# Mutating a minibinder against a SnoaL-like domain-containing protein

The target is a SnoaL-like domain-containing protein: MRSAYRIVSDHYAASSRGDLAGMLADMDERTEWTEMAGFPLAGTYVGAAAIGAGVFQALQRDWEGFRVEIERLIDGGDSVIAVGRYAATHRRSGKSFEARVAHVWTVEDGRIRRFEQFCDTLLVDRATR

The starting binder is: MTPDELISRLEKGVKETKSDRARHLYRTAIKLTKMAKNGEIDMTLDQLIKLYNDIVKTAKGRE

Computed backbone of the complex, before any changes:
């Protein structure tokens, strides 16, 4: 069974290559994914299907080149904290942003149980305008 | 290919794969395809077919 650190690392590796299957692989119907209040997709999405459609696909729809660049992963056992940066260009406004981000992951029984996003939503919001 | 044909292939994947990760992915893709067919989400059939193909690679995945 892969550690929480490995599961989260594999998720980011899949994300960097645009691999939706890999990004969803360790989620199930109980996974809770929270996009921070103030982020365009703000809210809690429950289940791999809702997350895939409502977060991952929606980001590709709305943003050109949306990516997270991870600077460090902090191993907290069943919890993992990622610190890094978002970068993207908003398709409608044409504006680009770069913003610091932290992600908090919780893993239980080899499955992603919870994800929480923390970022500079002011920079993101300005790029949508 | 039609959404119903894609669902049928995904259901075959659920039954045939020996990988728990791949089985969960097939089930997720079925739900996404049904939601898209019903107009509930904004995913195209081409995107769903790509997901299916990527799951097949994972299920056969080199280990």
């Amino acid at each position: 069974m892969r550690s929480a650190y490995r599961i989260v690392s594999d998720h980011y590796a899949a994300s960097s290559r645009g691999d939706l299957a890999g990004m969803l692989a360790d989620m199930d119907e109980r996974t809770e994914w929270t996009e921070m209040a103030g982020f365009p997709l703000a809210g809690t999405y429950v289940g791999a299907a809702a997350i895939g459609a409502g977060v991952f696909q929606a980001l590709q729809r709305d943003w050109e080149g949306f990516r997270v660049e991870i600077e460090r992963l902090i191993d907290g056992g069943d919890s993992v904290i990622a610190v890094g940066r978002y970068a993207a260009t908003h398709r409608r406004s044409g504006k680009s942003f770069e913003a610091r981000v932290a992600h908090v992951w919780t893993v239980e029984d080899g499955r992603i149980r919870r994800f929480e996003q923390f970022c500079d939503t002011l920079l993101v919001d300005r790029a949508t305008r | 290919m039609t959404p119903d044909e894609l669902i049928s292939r995904l259901e075959k994947g659920v039954k045939e794969t020996k990988s728990d990760r791949a089985r969960h992915l097939y089930r997720t893709a079925i739900k996404l395809t049904k939601m898209a067919k019903n107009g509930e989400i904004d995913m195209t059939l081409d995107q769903l077919i790509k997901l299916y193909n990527d799951i097949v690679k994972t299920a056969k995945g080199r280990e």

All structures and effects on binding here are computed predictions, and none is measured experimentally.

## Round 1: L51I

Can isoleucine replace L51 in the binder's helix 3? The mutation is computed to be strongly unfavorable. Leucine rests against target L20 and A21, whereas the variant cannot be reliably placed on the target. Both side chains are hydrophobic and equal in size, so isoleucine's branch near the backbone may fit poorly. The starting binder remains the template, the best design so far.

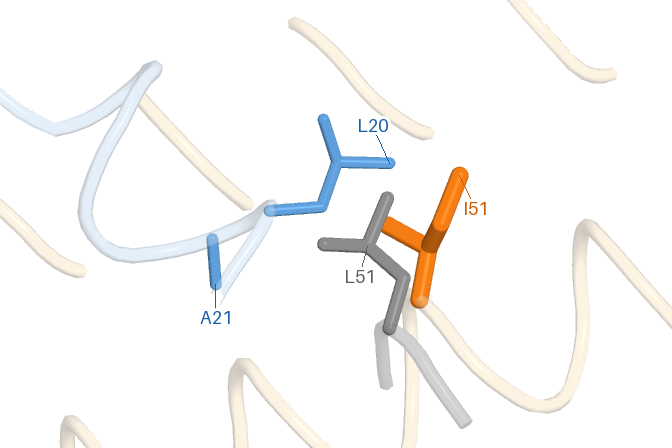
L51I beside target L20 and A21, with the old side chain gray, the new one orange and target residues blue. Throughout, dashed lines are the polar contacts of just the one model drawn; the description keeps to bonds found in a majority of the models.

## Round 2: H24T

What does threonine do in place of H24 in helix 2? It is computed to be favorable, and the variant becomes the template. Histidine only grazes target R111, while threonine sits against target D28 and R111 and hydrogen-bonds to the arginine. A compact hydroxyl-bearing residue seems to suit this polar patch. Binder L32 also takes over from M43 in contacting target A53.

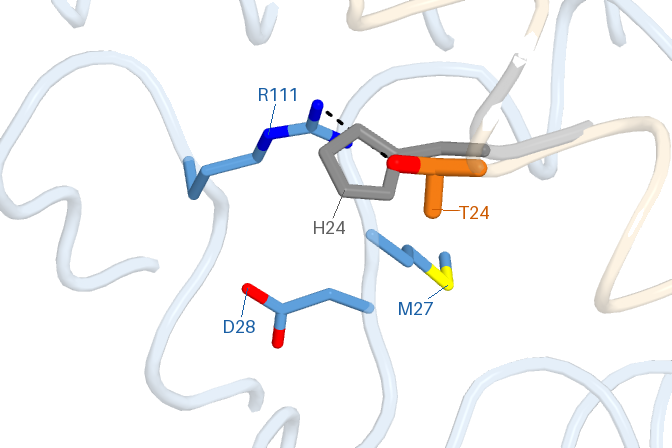
H24T with target M27, D28 and R111.

## Round 3: D54S

How does serine compare with D54 in helix 3? The computed effect is neutral, so the template keeps D54. Aspartate lies near the similarly negative target D19, and serine replaces that pairing with a hydrogen bond. The contacts do not explain why this brings no gain.

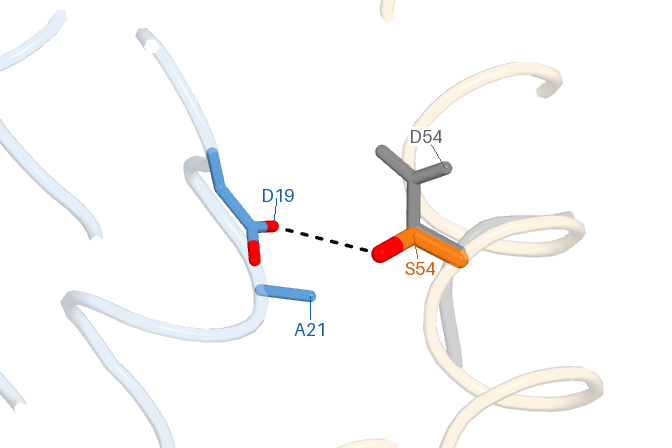
D54S with target D19 and A21.

## Round 4: I55V

What follows from shortening I55 in helix 3 to valine? The prediction is favorable, and V55 joins the template. Isoleucine only brushes target A21, but valine settles against it, perhaps because the smaller residue lets the helix seat differently. Elsewhere, binder R21 gains a hydrogen bond to the target G110 backbone and lies against target R111 despite their shared charge. Binder T24 loses its hold on R111, and binder L25 loses target A21.

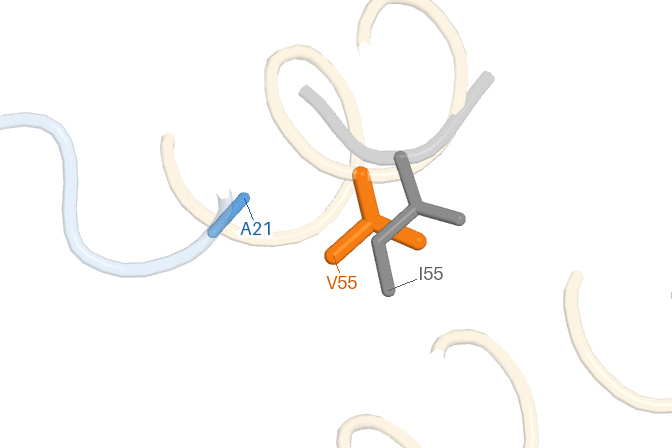
I55V with target A21.

## Round 5: R62L

What if R62 in helix 3 becomes leucine? This is computed to be neutral and is not kept. Arginine forms a salt bridge with target D26 but also sits near the positive target R2, while leucine makes no lasting contact. Losing an attraction and a repulsion together may roughly cancel. The salt bridge from binder D20 to target R111 also disappears.

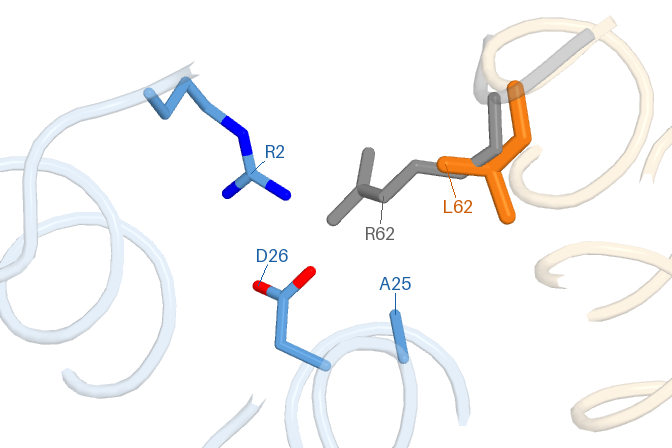
R62L with target R2, A25 and D26.

## Round 6: T28W

How does tryptophan fare in place of T28 in helix 2? It is computed to be highly unfavorable, and T28 stays. Threonine lies against A48 and A49 on a target helix, and with tryptophan no dependable complex is predicted. The large ring probably lacks room where the helices meet.

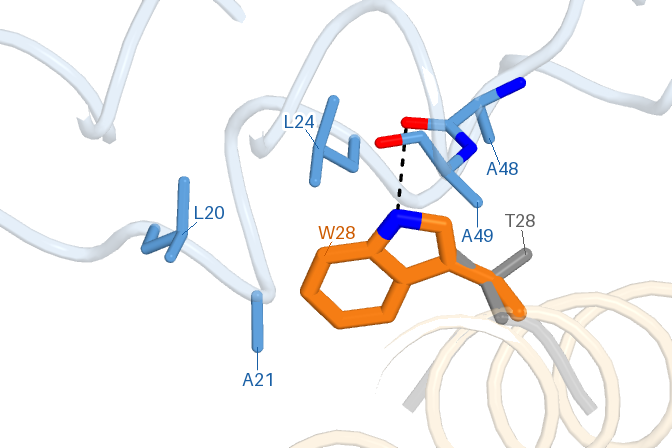
T28W with target L20, A21, L24, A48 and A49.

## Round 7: T24D and L25M

What happens when helix 2 takes both T24D and L25M? The pair is computed to be strongly unfavorable and is dropped. In the template, T24 touches target D28, and L25 meets target L24 and A25. The variant has no reliable binding arrangement. Charge repulsion or a poorer hydrophobic fit could be responsible, but this round cannot separate them.

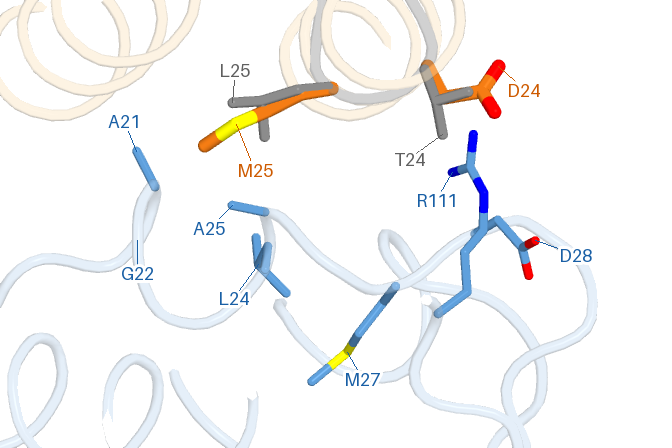
T24D and L25M, overlaid on the template's pose, near target L24, A25, D28 and R111.

## Round 8: R21N

Can asparagine stand in for R21 in helix 2? The predicted result is neutral, leaving the template unchanged. Asparagine only skims target D26 and R111, giving up arginine's salt bridge to D26 and hydrogen bond to target G110. Binder D20 also loses its bridge to R111. Relief from repulsion by target R2 and R111 may offset these losses.

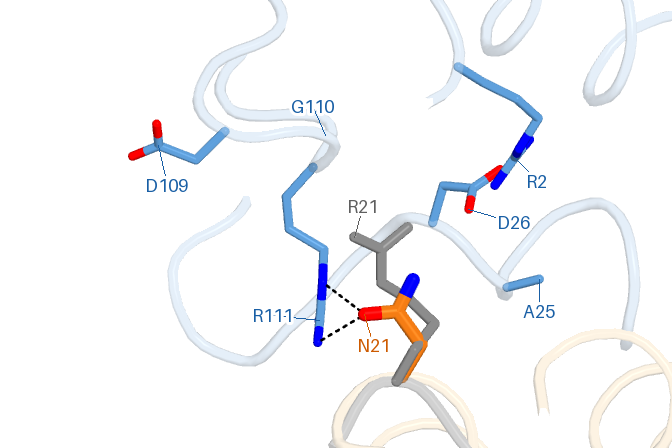
R21N with target R2, D26, G110 and R111.

## Round 9: T24D and L51Q

What comes of combining T24D with L51Q? Together they are computed to be very unfavorable, and neither is kept. Template T24 meets target D28 and template L51 covers target L20 and A21, but the variant cannot be positioned with confidence. Polar glutamine may suit that hydrophobic patch poorly, although the pair alone does not establish this.

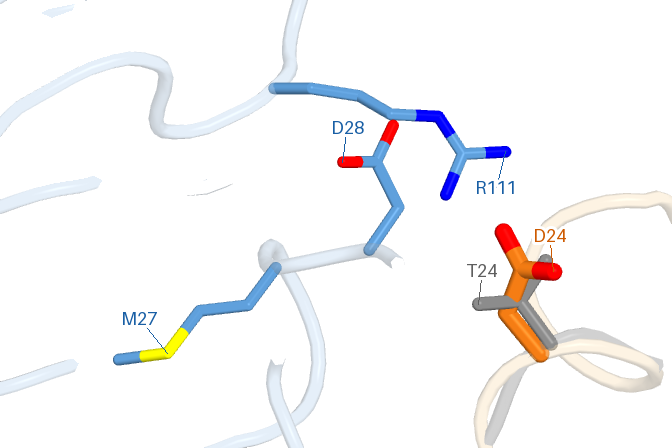
T24D from the double variant, overlaid on the template's pose, with target M27, D28 and R111.

## Round 10: T24D

What does T24D do alone? Its computed effect is neutral, so T24 remains. Aspartate trades threonine's contact with target D28 for a salt bridge to target R111, while binder D20 loses its own bridge to that arginine. One ion pair may simply replace another. This points to L25M and L51Q as the damaging mutations in rounds 7 and 9, at least alongside T24D.

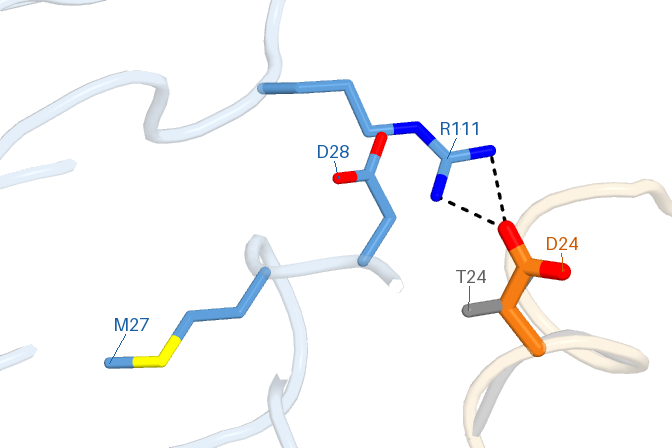
T24D with target M27, D28 and R111.

## Round 11: R62K

Does lysine behave differently from R62? The exchange is computed to be neutral and is not adopted. Lysine stays near the positive target R2 but lacks the salt bridge to target D26, suggesting that this bridge contributes little.

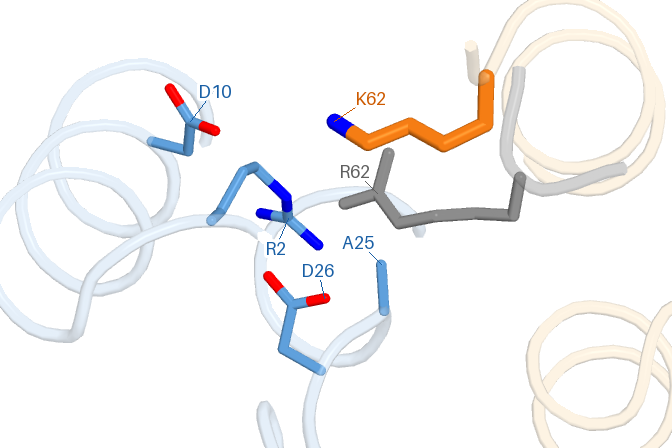
R62K with target R2, D10, A25 and D26.

## Round 12: T58A and R62M

How do T58A and R62M act together in helix 3? They are predicted to be neutral, and the template stands. Alanine loses threonine's faint contacts with target D19, A21, G22 and A25. Methionine gives up arginine's charge interactions and just reaches target A25. Binder D20 loses its salt bridge to target R111 and binder R21 its bond to target G110, but new hydrogen bonds from binder D20 and T24 to R111 may compensate.

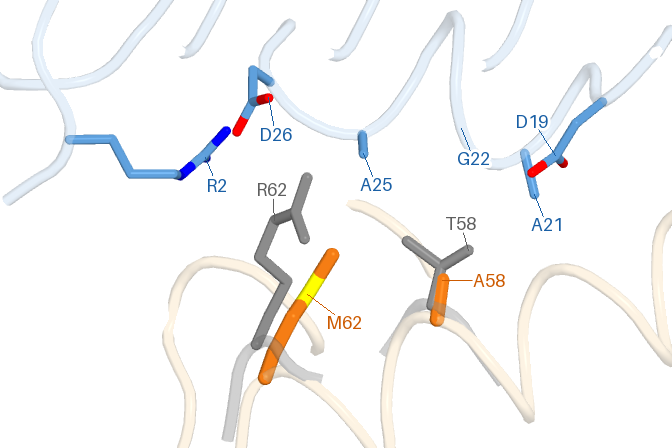
T58A and R62M with target R2, D19, A21, G22, A25 and D26.

## Round 13: R62T

What about threonine in place of R62? This is computed to be neutral, so R62 stays. Threonine keeps no stable contact with the target, again suggesting that the bridge to target D26 is dispensable. Binder D20 and T24 gain hydrogen bonds to target R111 as binder R21 releases target G110 and R111.

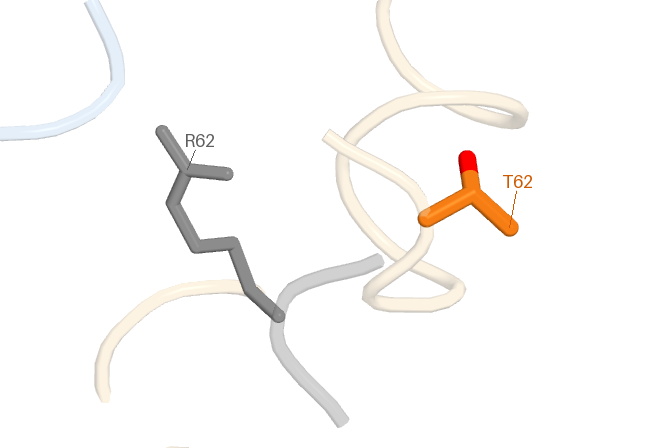
R62T with the template overlaid on the new pose and no target residue near enough to draw.

## Round 14: R27K and E63Q

What do R27K in helix 2 and E63Q at the binder's tip change? The computed outcome is neutral, and neither is carried forward. Neither position holds a persistent contact with the target before or after, which probably explains the indifference.

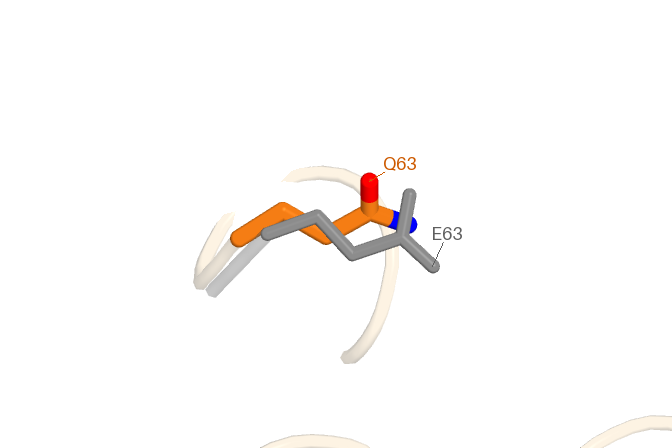
E63Q, with no target residue close enough to show.

## Round 15: T28E

Can glutamate take the place of T28? The mutation is computed to be strongly unfavorable and is set aside. Threonine's fit against target A48 and A49 gives way to an uncertain placement of the whole binder. Those alanines offer no partner for a charge, and since tryptophan also fares badly, excess size is a plausible shared cause.

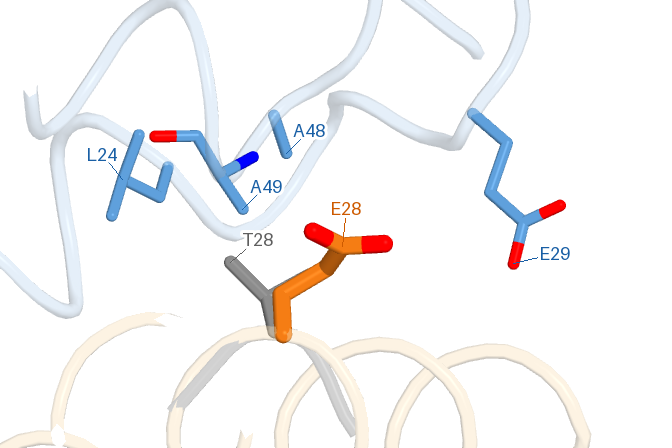
T28E, overlaid on the template's pose, with target L24, E29, A48 and A49.

## Round 16: L51F and R62M

What results from pairing L51F with R62M? The combination is computed to be favorable, and both enter the template. Phenylalanine keeps leucine's contacts with target L20 and A21 and extends to target L24. Methionine leaves target R2 and D26 to rest on target A25. Binder T24 regains its hydrogen bond to target R111, while binder D20 loses its bridge there and binder R21 its bond to target G110. Broader hydrophobic coverage probably helps. Round 12 hints that F51 matters more, but L51F is not tested alone.

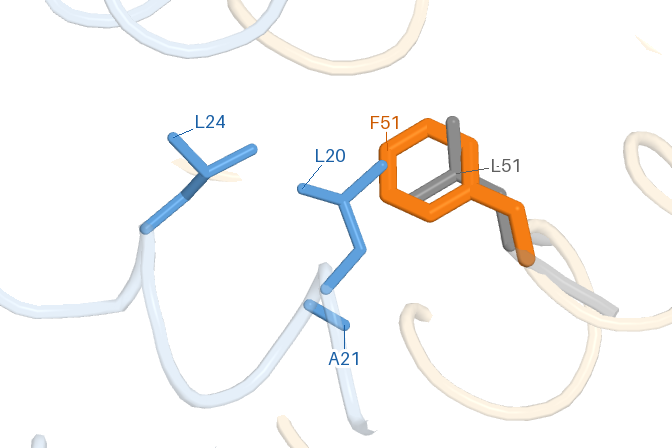
L51F with target L20, A21 and L24.

## Round 17: D54L

How does leucine compare with D54? It is computed to be highly unfavorable, so D54 is retained. Leucine removes the negative charge beside target D19, yet no trustworthy complex emerges. Because serine is tolerated on an earlier template, this position seems to need polarity more than charge.

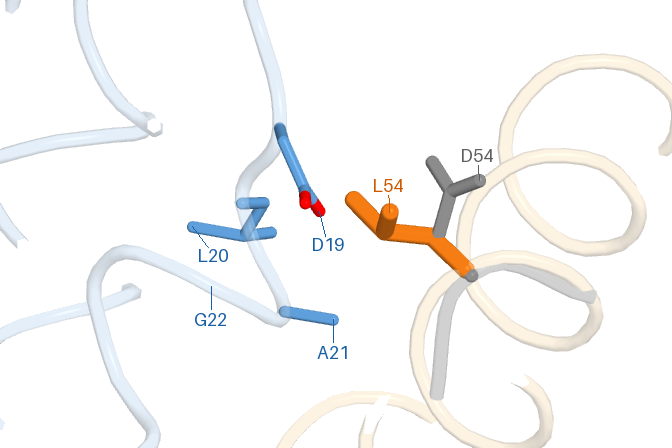
D54L, overlaid on the template's pose, with target D19, L20, A21 and G22.

## Round 18: T58A

What does T58A do by itself? The prediction is neutral, and the template keeps T58. Threonine's glancing contacts with target D19, A21, G22 and A25 fade with alanine, so they appear to add little.

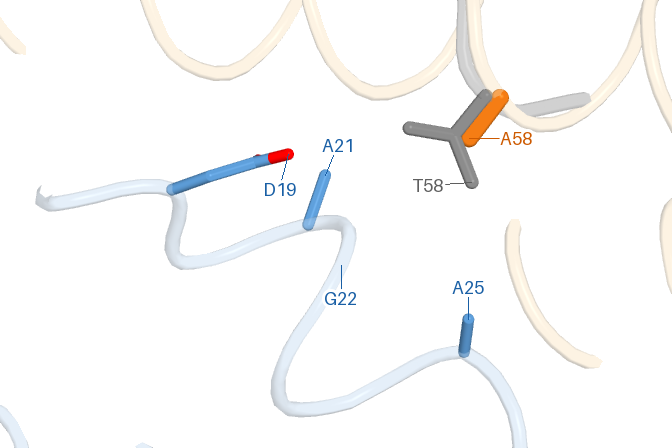
T58A with target D19, A21, G22 and A25.

## What this target wants from a binder

The best design carries H24T, L51F, I55V and R62M, and is computed to be far more favorable than the start, with a confidently predicted interface.

Its sequence is: MTPDELISRLEKGVKETKSDRARTLYRTAIKLTKMAKNGEIDMTLDQLIKFYNDVVKTAKGME

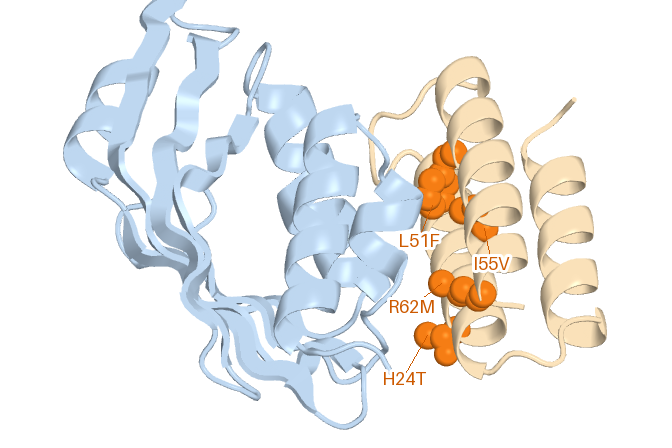
The final complex, with the target pale blue, the binder pale orange and side chains that differ from the start as orange spheres.

The predictions favor a closely fitted hydrophobic face over target L20, A21, L24 and A25, supplied by binder L25, F51, V55 and M62. They also favor compact T28 against target A48 and A49, with binder K31, L32, M35, I41 and M43 continuing along the target from A49 to Q57.

At the polar edges, the predictions favor threonine over histidine at binder position 24, facing target D28 and R111, and accept aspartate there. Binder position 54, beside target D19, takes a small polar residue. The salt bridges from binder positions 21 and 62 to target D26 each appear dispensable, and binder positions 27, 58 and 63 tolerate the mutations tried.

The binder changes to avoid, according to the predictions, are a bulky or long charged residue at 28, isoleucine at 51 and leucine at 54, and probably also glutamine at 51 and methionine at 25.